Biochemist: An arginine on a loop stands out at this site, near a helix bearing aromatic and charged side chains. The target is the peptidase C3 domain of the encephalomyocarditis virus genome polyprotein.

Its sequence is: NPVMDFEKYVAKFVTAPIDFVYPTGVSTQTCLLVKGRTLAVNRHMAESDWSSIVVRGVTHARSTVRILAIAKAGKETDVSFIRLSSGPLFRDNTSKFVKADDVLPATSAPVIGIMNTDIPMMFTGTFLKAGVSVPVETGQTFNHCIHYKANTRKGWCGSALLADLGGKKKILGMHSAGSMGRTAASIVSQEMI

The starting minibinder, 88 residues long, is: LKNKMNLEEFQKMTNDLVDVLFDSDLNRRQKRRELRKVIKKQAKFVDDDDDIDEIVDALFDLYDNDADDYDAEIRKIFKKYGGLDDLL

The two are predicted to dock like this:
């Protein structure tokens, strides 16, 4: 179905499970594979006390990766990039992400989310607005977010959020927080990559 | 040996082929035309139009059947034509 080609691509080539390994256990979420050995995750997870991460079956100790927390206009966002030191190279997915000058969807326009903690799972929602600040599960408040309407759960952090922007589909960002059917995603743009 | 496609060239071709297969702006006829262009330009060791069509059909089979590992399957498809570096 050509209508779903972009979503299938994102599910198969962009989203991946990521395990954050802690002394007390493992938390599995979605990460977004960007290019080379660089992936995107929620900053609130990147900053937590994990000792290693597992991506595509390869374990990476915290000491072996480089982590870059992203700020926009001097304000913190919920986006971090992690550069892995080993493992297979990722396809260059940069062009699949929104550009900073793209016109974002109208209010109530459909969006599609893709969670991948084992196998990809799609969910639907509607765009509400951008340019918002939201609290996340750690109590931190982050900027450069989108409010959208969807029934999300705690384990859906990192899920890709997709939209049709004037006939061209793009990844807007990744899920950061949710409450009572109103949720927030953090924008990930090509310029941030 | 000198004329074999190396890893970097193969990865570029594979990425271009996958980009066409999943391009939502293209219908199936357009995808076929663009796939033929990529193969003719980047896999010159495949010079027979019937072989090119066979490869395109195999690529659509991967897409239609939602293949798990496109890189591995595309390598298998091209390996039978003899132009890939032995290290691939």
């Amino acid at each position: 179905n050509p209508v779903m080609d972009f979503e299938k691509y994102v599910a198969k080539f962009v989203t991946a499970p990521i395990d954050f390994v802690y002394p007390t256990g493992v938390s599995t979420q979605t990460c977004l594979l960007v290019k080379g050995r660089t992936l995107a995750v929620n900053r609130h997870m990147a900053e937590s006390d994990w000792s290693s991460i597992v991506v595509r079956g390869v374990t990476h100790a915290r000491s072996t990766v480089r982590i870059l927390a992203i700020a926009k206009a001097g304000k913190e966002t919920d986006v971090s990039f992690i550069r892995l030191s080993s493992g297979p190279l990722f396809r260059d997915n940069t062009s699949k992400f929104v550009k900073a000058d793209d016109v974002l969807p109208a209010t109530s326009a459909p969006v599609i989310g893709i969670m991948n903690t084992d196998i990809p799972m799609m969910f639907t929602g509607t765009f509400l607005k951008a340019g918002v600040s939201v609290p996340v599960e750690t109590g931190q408040t982050f900027n450069h977010c989108i409010h959208y309407k969807a029934n999300t759960r705690k384990g859906w952090c990192g899920s890709a959020l997709l939209a049709d922007l004037g006939g061209k589909k793009k990844i807007l960002g990744m899920h950061s927080a949710g409450s009572m059917g109103r949720t927030a995603a953090s924008i990930v743009s090509q310029e941030m990559i | 040996l000198k004329n074999k496609m190396n890893l970097e060239e193969f990865q570029k071709m594979t990425n271009d082929l996958v980009d066409v297969l999943f391009d939502s702006d293209l219908n199936r006829r357009q995808k076929r035309r663009e796939l033929r262009k990529v193969i003719k330009k980047q896999a010159k060791f495949v010079d027979d139009d019937d072989d090119i069509d066979e490869i395109v059909d195999a690529l659509f089979d991967l897409y239609d059947n939602d293949a798990d590992d496109y890189d591995a399957e595309i390598r298998k498809i091209f390996k039978k034509y003899g132009g890939l570096d032995d290290l691939l």

Structural biologist: All the structures and binding effects here come from computed models, and none is measured.

Biochemist: Take Ser24 to Met with Tyr63 to His in the binder. Worth it?

Structural biologist: Not for binding; no change is expected. Position 24 lies in the loop after the binder's first helix, and 63 in its third helix. Neither the start nor this design docks convincingly, so their contacts can't be compared. The start remains the running best.

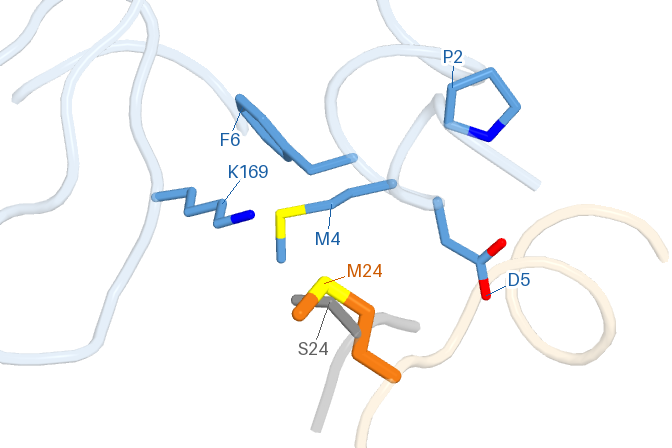
Ser24 to Met, with the old side chain gray, the new one orange, and target residues including Asp5, Phe6 and Lys169 blue. The close-ups each come from a single predicted structure, whose polar contacts are dashed; a bond that most other predictions lack is treated as absent in the text.

Biochemist: Give me a call on Ala67 to Gln with Asp68 to Tyr: keep, cut, or indifferent?

Structural biologist: Indifferent; predicted binding is flat. These mutations add bulk to a binder loop and remove a negative charge, but the placement stays uncertain, and neither carries forward.

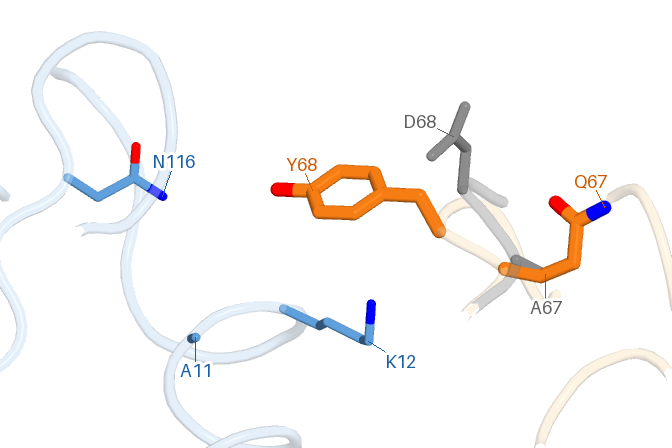
Ala67 to Gln and Asp68 to Tyr, with target Ala11, Lys12 and Asn116.

Biochemist: Does Val18 to Trp with Ala67 to Glu improve or worsen binding?

Structural biologist: Worsens it, in the prediction. The first helix gains a large ring and the loop an acid. Without a reliable complex, I can't say which is responsible.

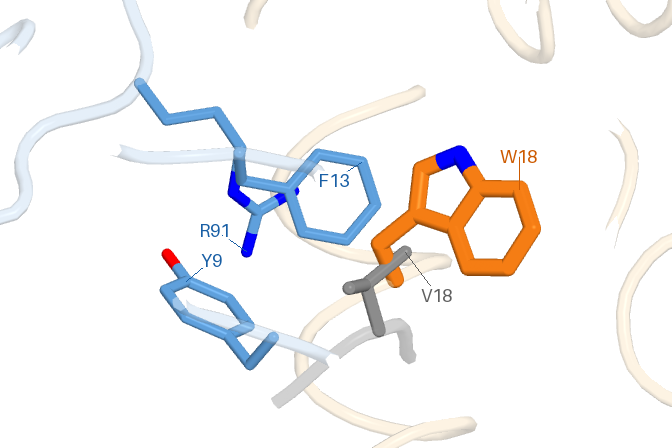
Val18 to Trp, with target Tyr9, Phe13 and Arg91.

Biochemist: Relative to the running best, would Asn15 to Asp raise or lower binding?

Structural biologist: Neither; it is expected to leave binding about unchanged. An amide on the first helix becomes an acid of similar size, and the binder still has no well-defined place on the target. Asn15 stays.

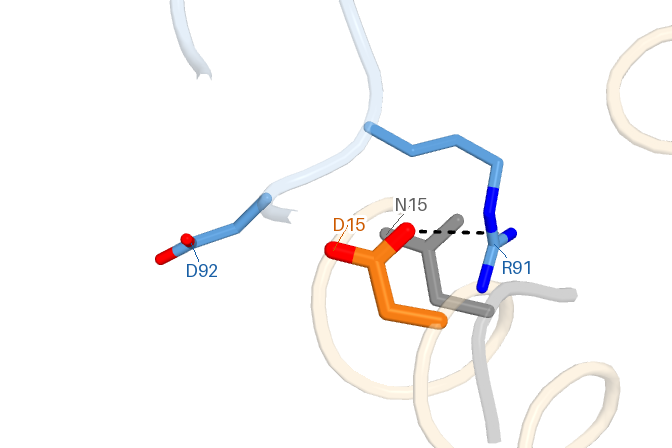
Asn15 to Asp, with target Arg91 and Asp92.

Biochemist: What happens when the binder carries Phe22 to Lys?

Structural biologist: Predicted binding deteriorates. A flexible, positive side chain replaces an aromatic ring on the first helix. Losing hydrophobic surface may matter, though there are no dependable contacts to confirm it.

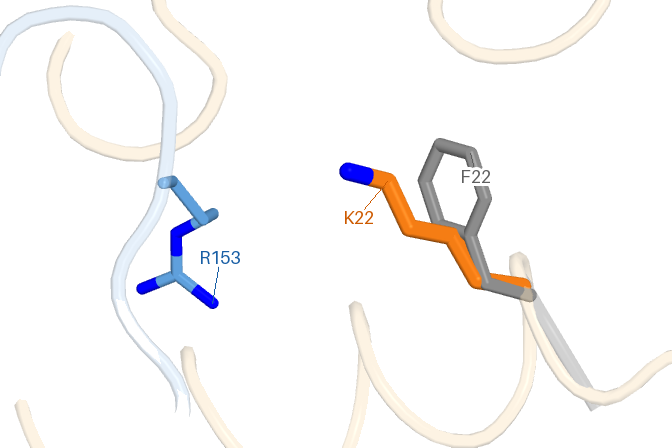
Phe22 to Lys, with the old binder laid onto the new pose and target Arg153 drawn.

Biochemist: Is Phe22 to Thr an upgrade?

Structural biologist: No, it's a predicted downgrade, again with uncertain docking. Threonine is small and uncharged, so the problem it shares with lysine may be the missing ring.

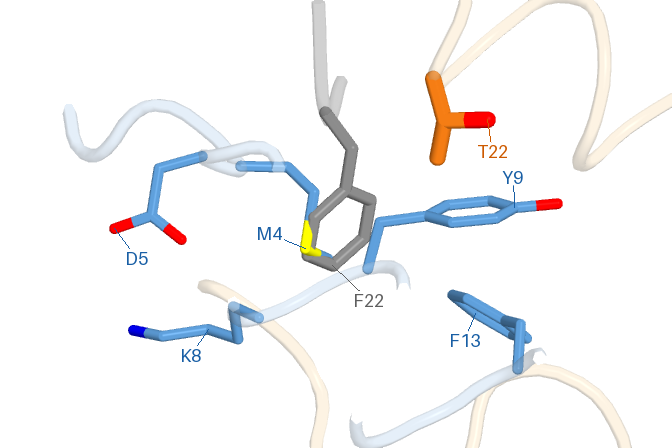
Phe22 to Thr, with target residues including Lys8, Tyr9 and Phe13.

Biochemist: How about Ser24 to His with Ala67 to Asp? Worth making?

Structural biologist: Not for binding, which is computed to stay level. Neither loop change gives the binder a settled position in this pairing, so the start is still the running best.

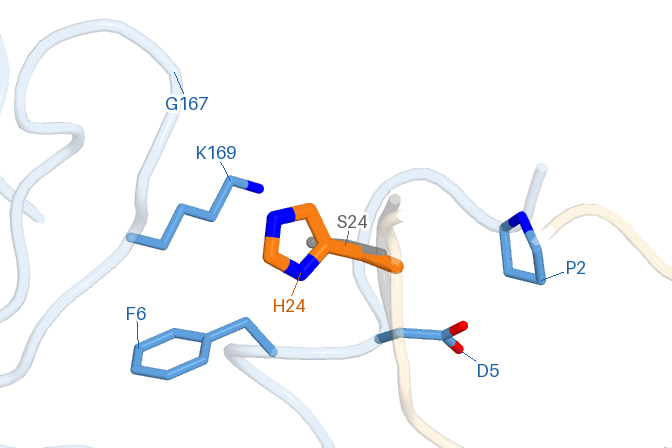
Ser24 to His, with target residues including Asp5, Phe6 and Lys169.

Biochemist: Your call on Ser24 to Asp?

Structural biologist: Keep; predicted binding improves, and this becomes the running best. A credible interface now appears. Binder Asp24 rests against target Met4 and Asp5, hydrogen-bonds to the backbone of Asp5 and Phe6, and forms a salt bridge with Lys169. A carboxylate suits the exposed backbone NH groups at the start of a helix. That and the lysine plausibly outweigh repulsion from target Asp5 and Glu7. Serine, methionine and histidine all lack this negative charge.

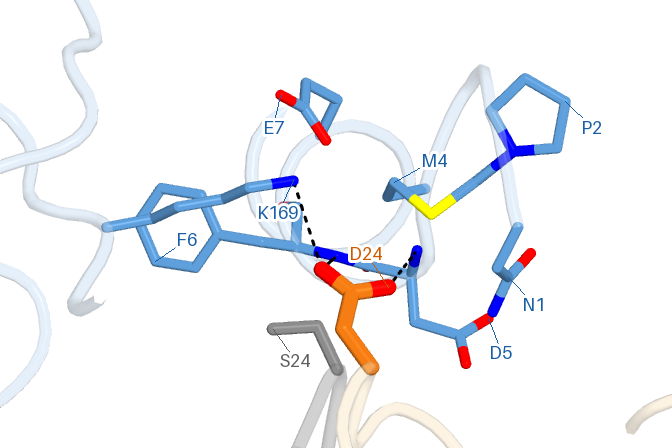
Ser24 to Asp, with target residues including Met4, Asp5, Phe6, Glu7 and Lys169.

Biochemist: Can you tell me whether Asp23 to Asn with Asp71 to Glu helps or hurts?

Structural biologist: It hurts predicted binding badly. Beforehand, Asp23 in the binder's loop only grazes target Asp5, while Asp71 on its fourth helix pairs with target Arg91. Afterward, the binder has no reliable placement. Both mutations look conservative, and the contacts don't establish why they cost so much.

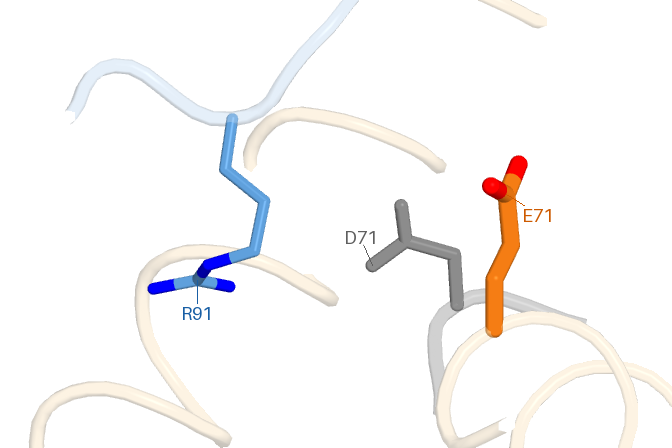
Asp71 to Glu, with target Arg91.

Biochemist: Would Asn15 to Arg with Leu21 to Asn be expected to raise or lower binding?

Structural biologist: Lower it, and the predicted drop is large. Binder Asn15 hydrogen-bonds to target Arg91, and binder Leu21 brushes target Asp5; with the mutations, docking becomes uncertain. One arginine may repel the other, and losing leucine may unsettle the first helix, but the effects aren't separated.

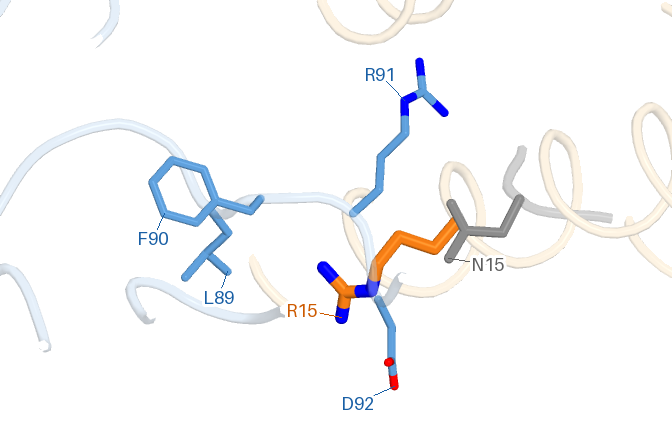
Asn15 to Arg, with target Leu89, Phe90, Arg91 and Asp92.

Biochemist: What does Asp23 to His do to binding?

Structural biologist: It stays level in the model. Either side chain just skims target Asp5. Among other shifts, target Arg91 trades its salt bridge with binder Asp71 for one with Asp19. Neither that Asp71 bridge nor the acid at 23 seems essential. The running best is unchanged.

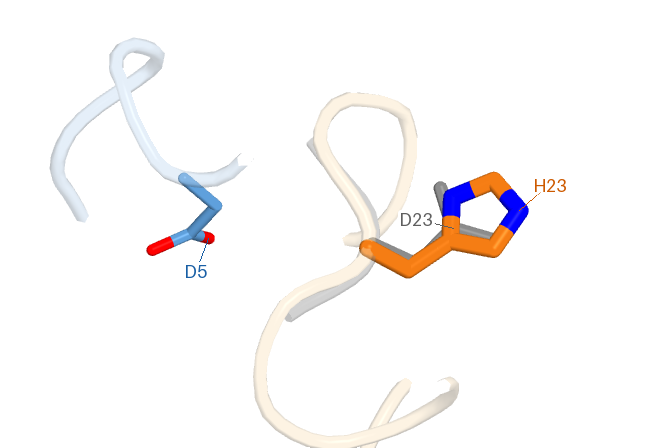
Asp23 to His, with target Asp5.

Biochemist: Is Asn15 to Tyr with Asp19 to Ile an upgrade over the running best?

Structural biologist: No, a steep predicted downgrade. The original residues supply a hydrogen bond to target Arg91 and a salt bridge to target Lys96, respectively, and the new design has no trustworthy fit. Greasier side chains probably suit this basic patch poorly, though either mutation could dominate.

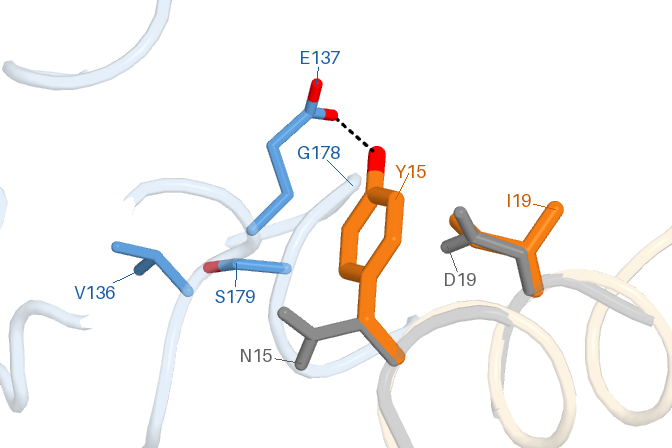
Asn15 to Tyr and Asp19 to Ile, with the old binder laid onto the new pose and target Val136, Glu137, Gly178 and Ser179 drawn.

Biochemist: I'm thinking about Asn15 to His alone. Worth it?

Structural biologist: Probably not; binding is predicted to fall. The arrangement with a hydrogen bond to target Arg91 gives way to an uncertain one. Histidine can accept hydrogen bonds too, but its ring may be too bulky here.

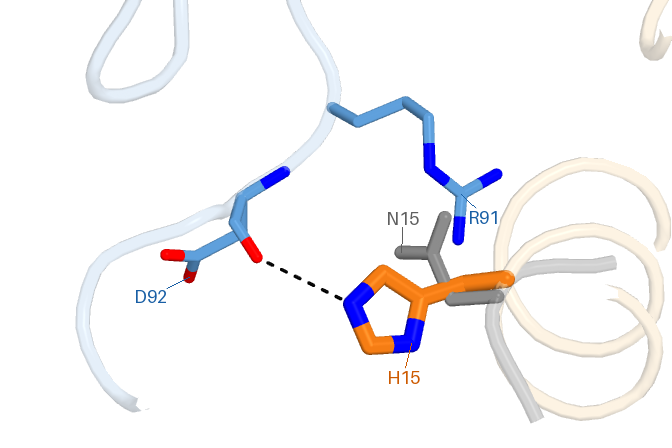
Asn15 to His, with target Arg91 and Asp92.

Biochemist: Asn15 to Asp with Phe22 to Tyr: keep, cut, or indifferent?

Structural biologist: Keep; modelled binding improves greatly, and both join Asp24 in the running best. Where asparagine offers a hydrogen bond, Asp15 nestles against target Arg91 with a salt bridge and a backbone hydrogen bond. Binder Asp19 also pairs with that arginine as Asp71 lets go. Tyr22 lies against target Asp5, Lys8, Tyr9 and Phe13, just as phenylalanine does. Charge pairing is a tempting explanation, but Asp15 alone looks neutral in the starting binder, and neither mutation is isolated with Asp24 present.

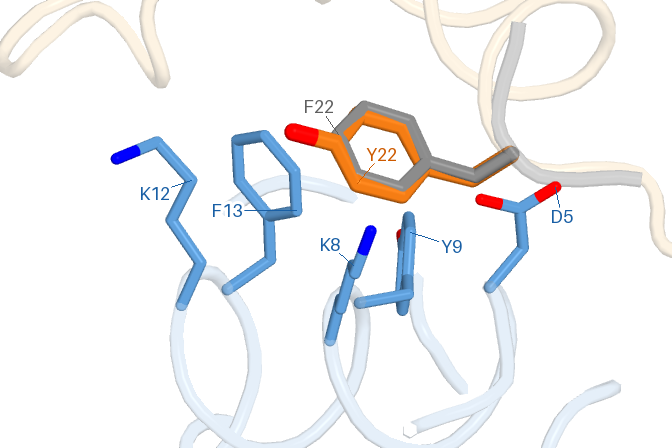
Phe22 to Tyr, with target Asp5, Lys8, Tyr9, Lys12 and Phe13.

Biochemist: Does Gln11 to Asn with Gln42 to Asp improve or worsen binding?

Structural biologist: Neither; the prediction looks neutral, so neither is retained. Shortening binder Gln11, on the first helix, removes a glancing contact with target Leu89. Position 42, on the second helix, has no stable target partner either way. Elsewhere, binder Asp25 gains a salt bridge to target Lys168, and Asp71 replaces Asp19 at target Arg91, with no apparent net benefit.

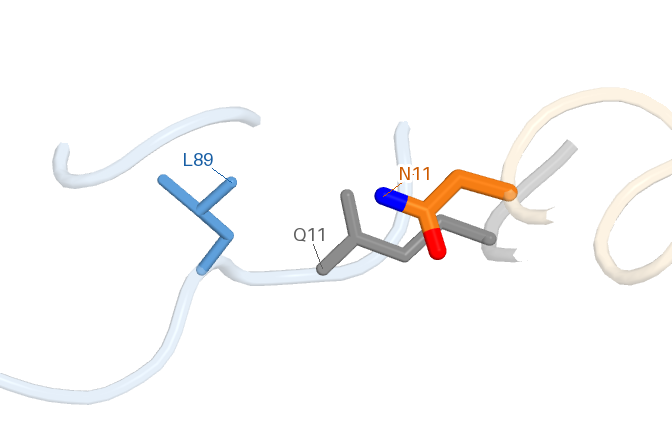
Gln11 to Asn, with target Leu89.

Biochemist: Should Tyr22 to Met raise or lower binding?

Structural biologist: Lower it sharply, by the prediction. Tyrosine sits against the target helix, including Tyr9 and Phe13, whereas the methionine design has no clear docking position. Since methionine is hydrophobic, and lysine and threonine also fare worse than a ring, I infer that a flat aromatic shape matters.

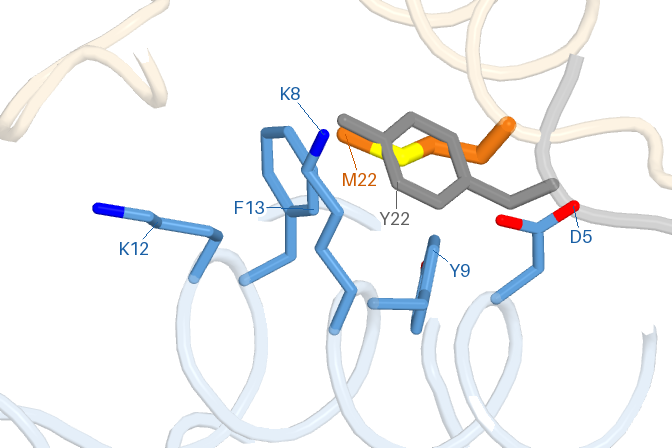
Tyr22 to Met, with target Asp5, Lys8, Tyr9, Lys12 and Phe13.

Biochemist: What happens with Gln11 to Ser and Ile74 to Met?

Structural biologist: Predicted binding improves greatly, and both enter the running best. Ser11 gives up the faint contact with target Leu89, and position 74, on the fourth helix, makes no persistent target contact before or after. Binder Thr14 gains a backbone hydrogen bond to target Arg91, while Asp19 loses its bridge to it. The binder's helices might sit differently, but the contacts don't explain so large a gain.

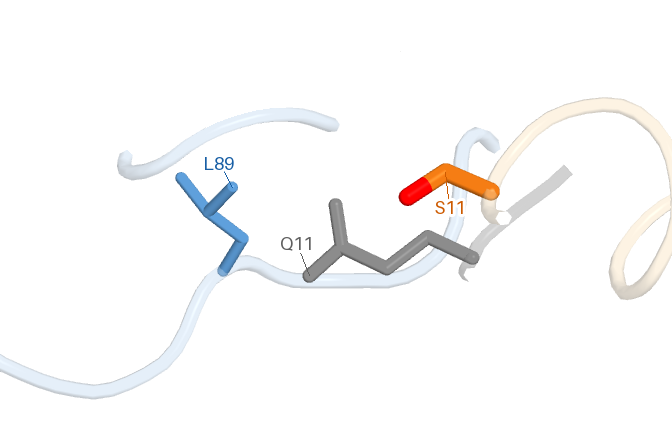
Gln11 to Ser, with target Leu89.

Biochemist: Which design comes out best overall?

Structural biologist: That one, with a confidently modelled interface and far better predicted binding than the start. It carries Gln11 to Ser, Asn15 to Asp, Phe22 to Tyr, Ser24 to Asp and Ile74 to Met.

Its sequence is: LKNKMNLEEFSKMTDDLVDVLYDDDLNRRQKRRELRKVIKKQAKFVDDDDDIDEIVDALFDLYDNDADDYDAEMRKIFKKYGGLDDLL

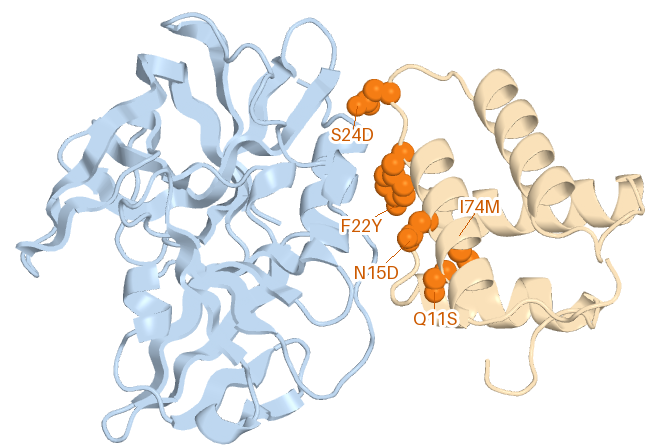
The whole final complex, with the target pale blue, the binder pale orange, and side chains that differ from the start as orange spheres.

Biochemist: So what does this target want from a binder?

Structural biologist: The predictions favor a hydrophobic center flanked by acids. Binder Val18 and an aromatic ring at 22 cover target Tyr9 and Phe13, while binder Tyr70 leans on target Lys12 and Phe13. On one flank, binder Asp24 meets the start of the target helix and Lys169. On the other, binder Asp15 and Thr14 hold target Arg91, and binder Asp19 pairs with target Lys96. Binder Lys31 and Tyr63 also engage target Asp5, and binder Asp66 and Ala67 engage target Lys12. Ser11 and Met74 are favored as a pair, for unclear reasons.

The predictions argue against losing the ring at binder position 22 or putting a bulky or positive side chain at 15. Trp18, Ile19, Asn21, Asn23, Glu67 and Glu71 in the binder deserve caution, though each appears only alongside another mutation. Above all, the models favor short acids at 15 and 24, with an aromatic ring at 22.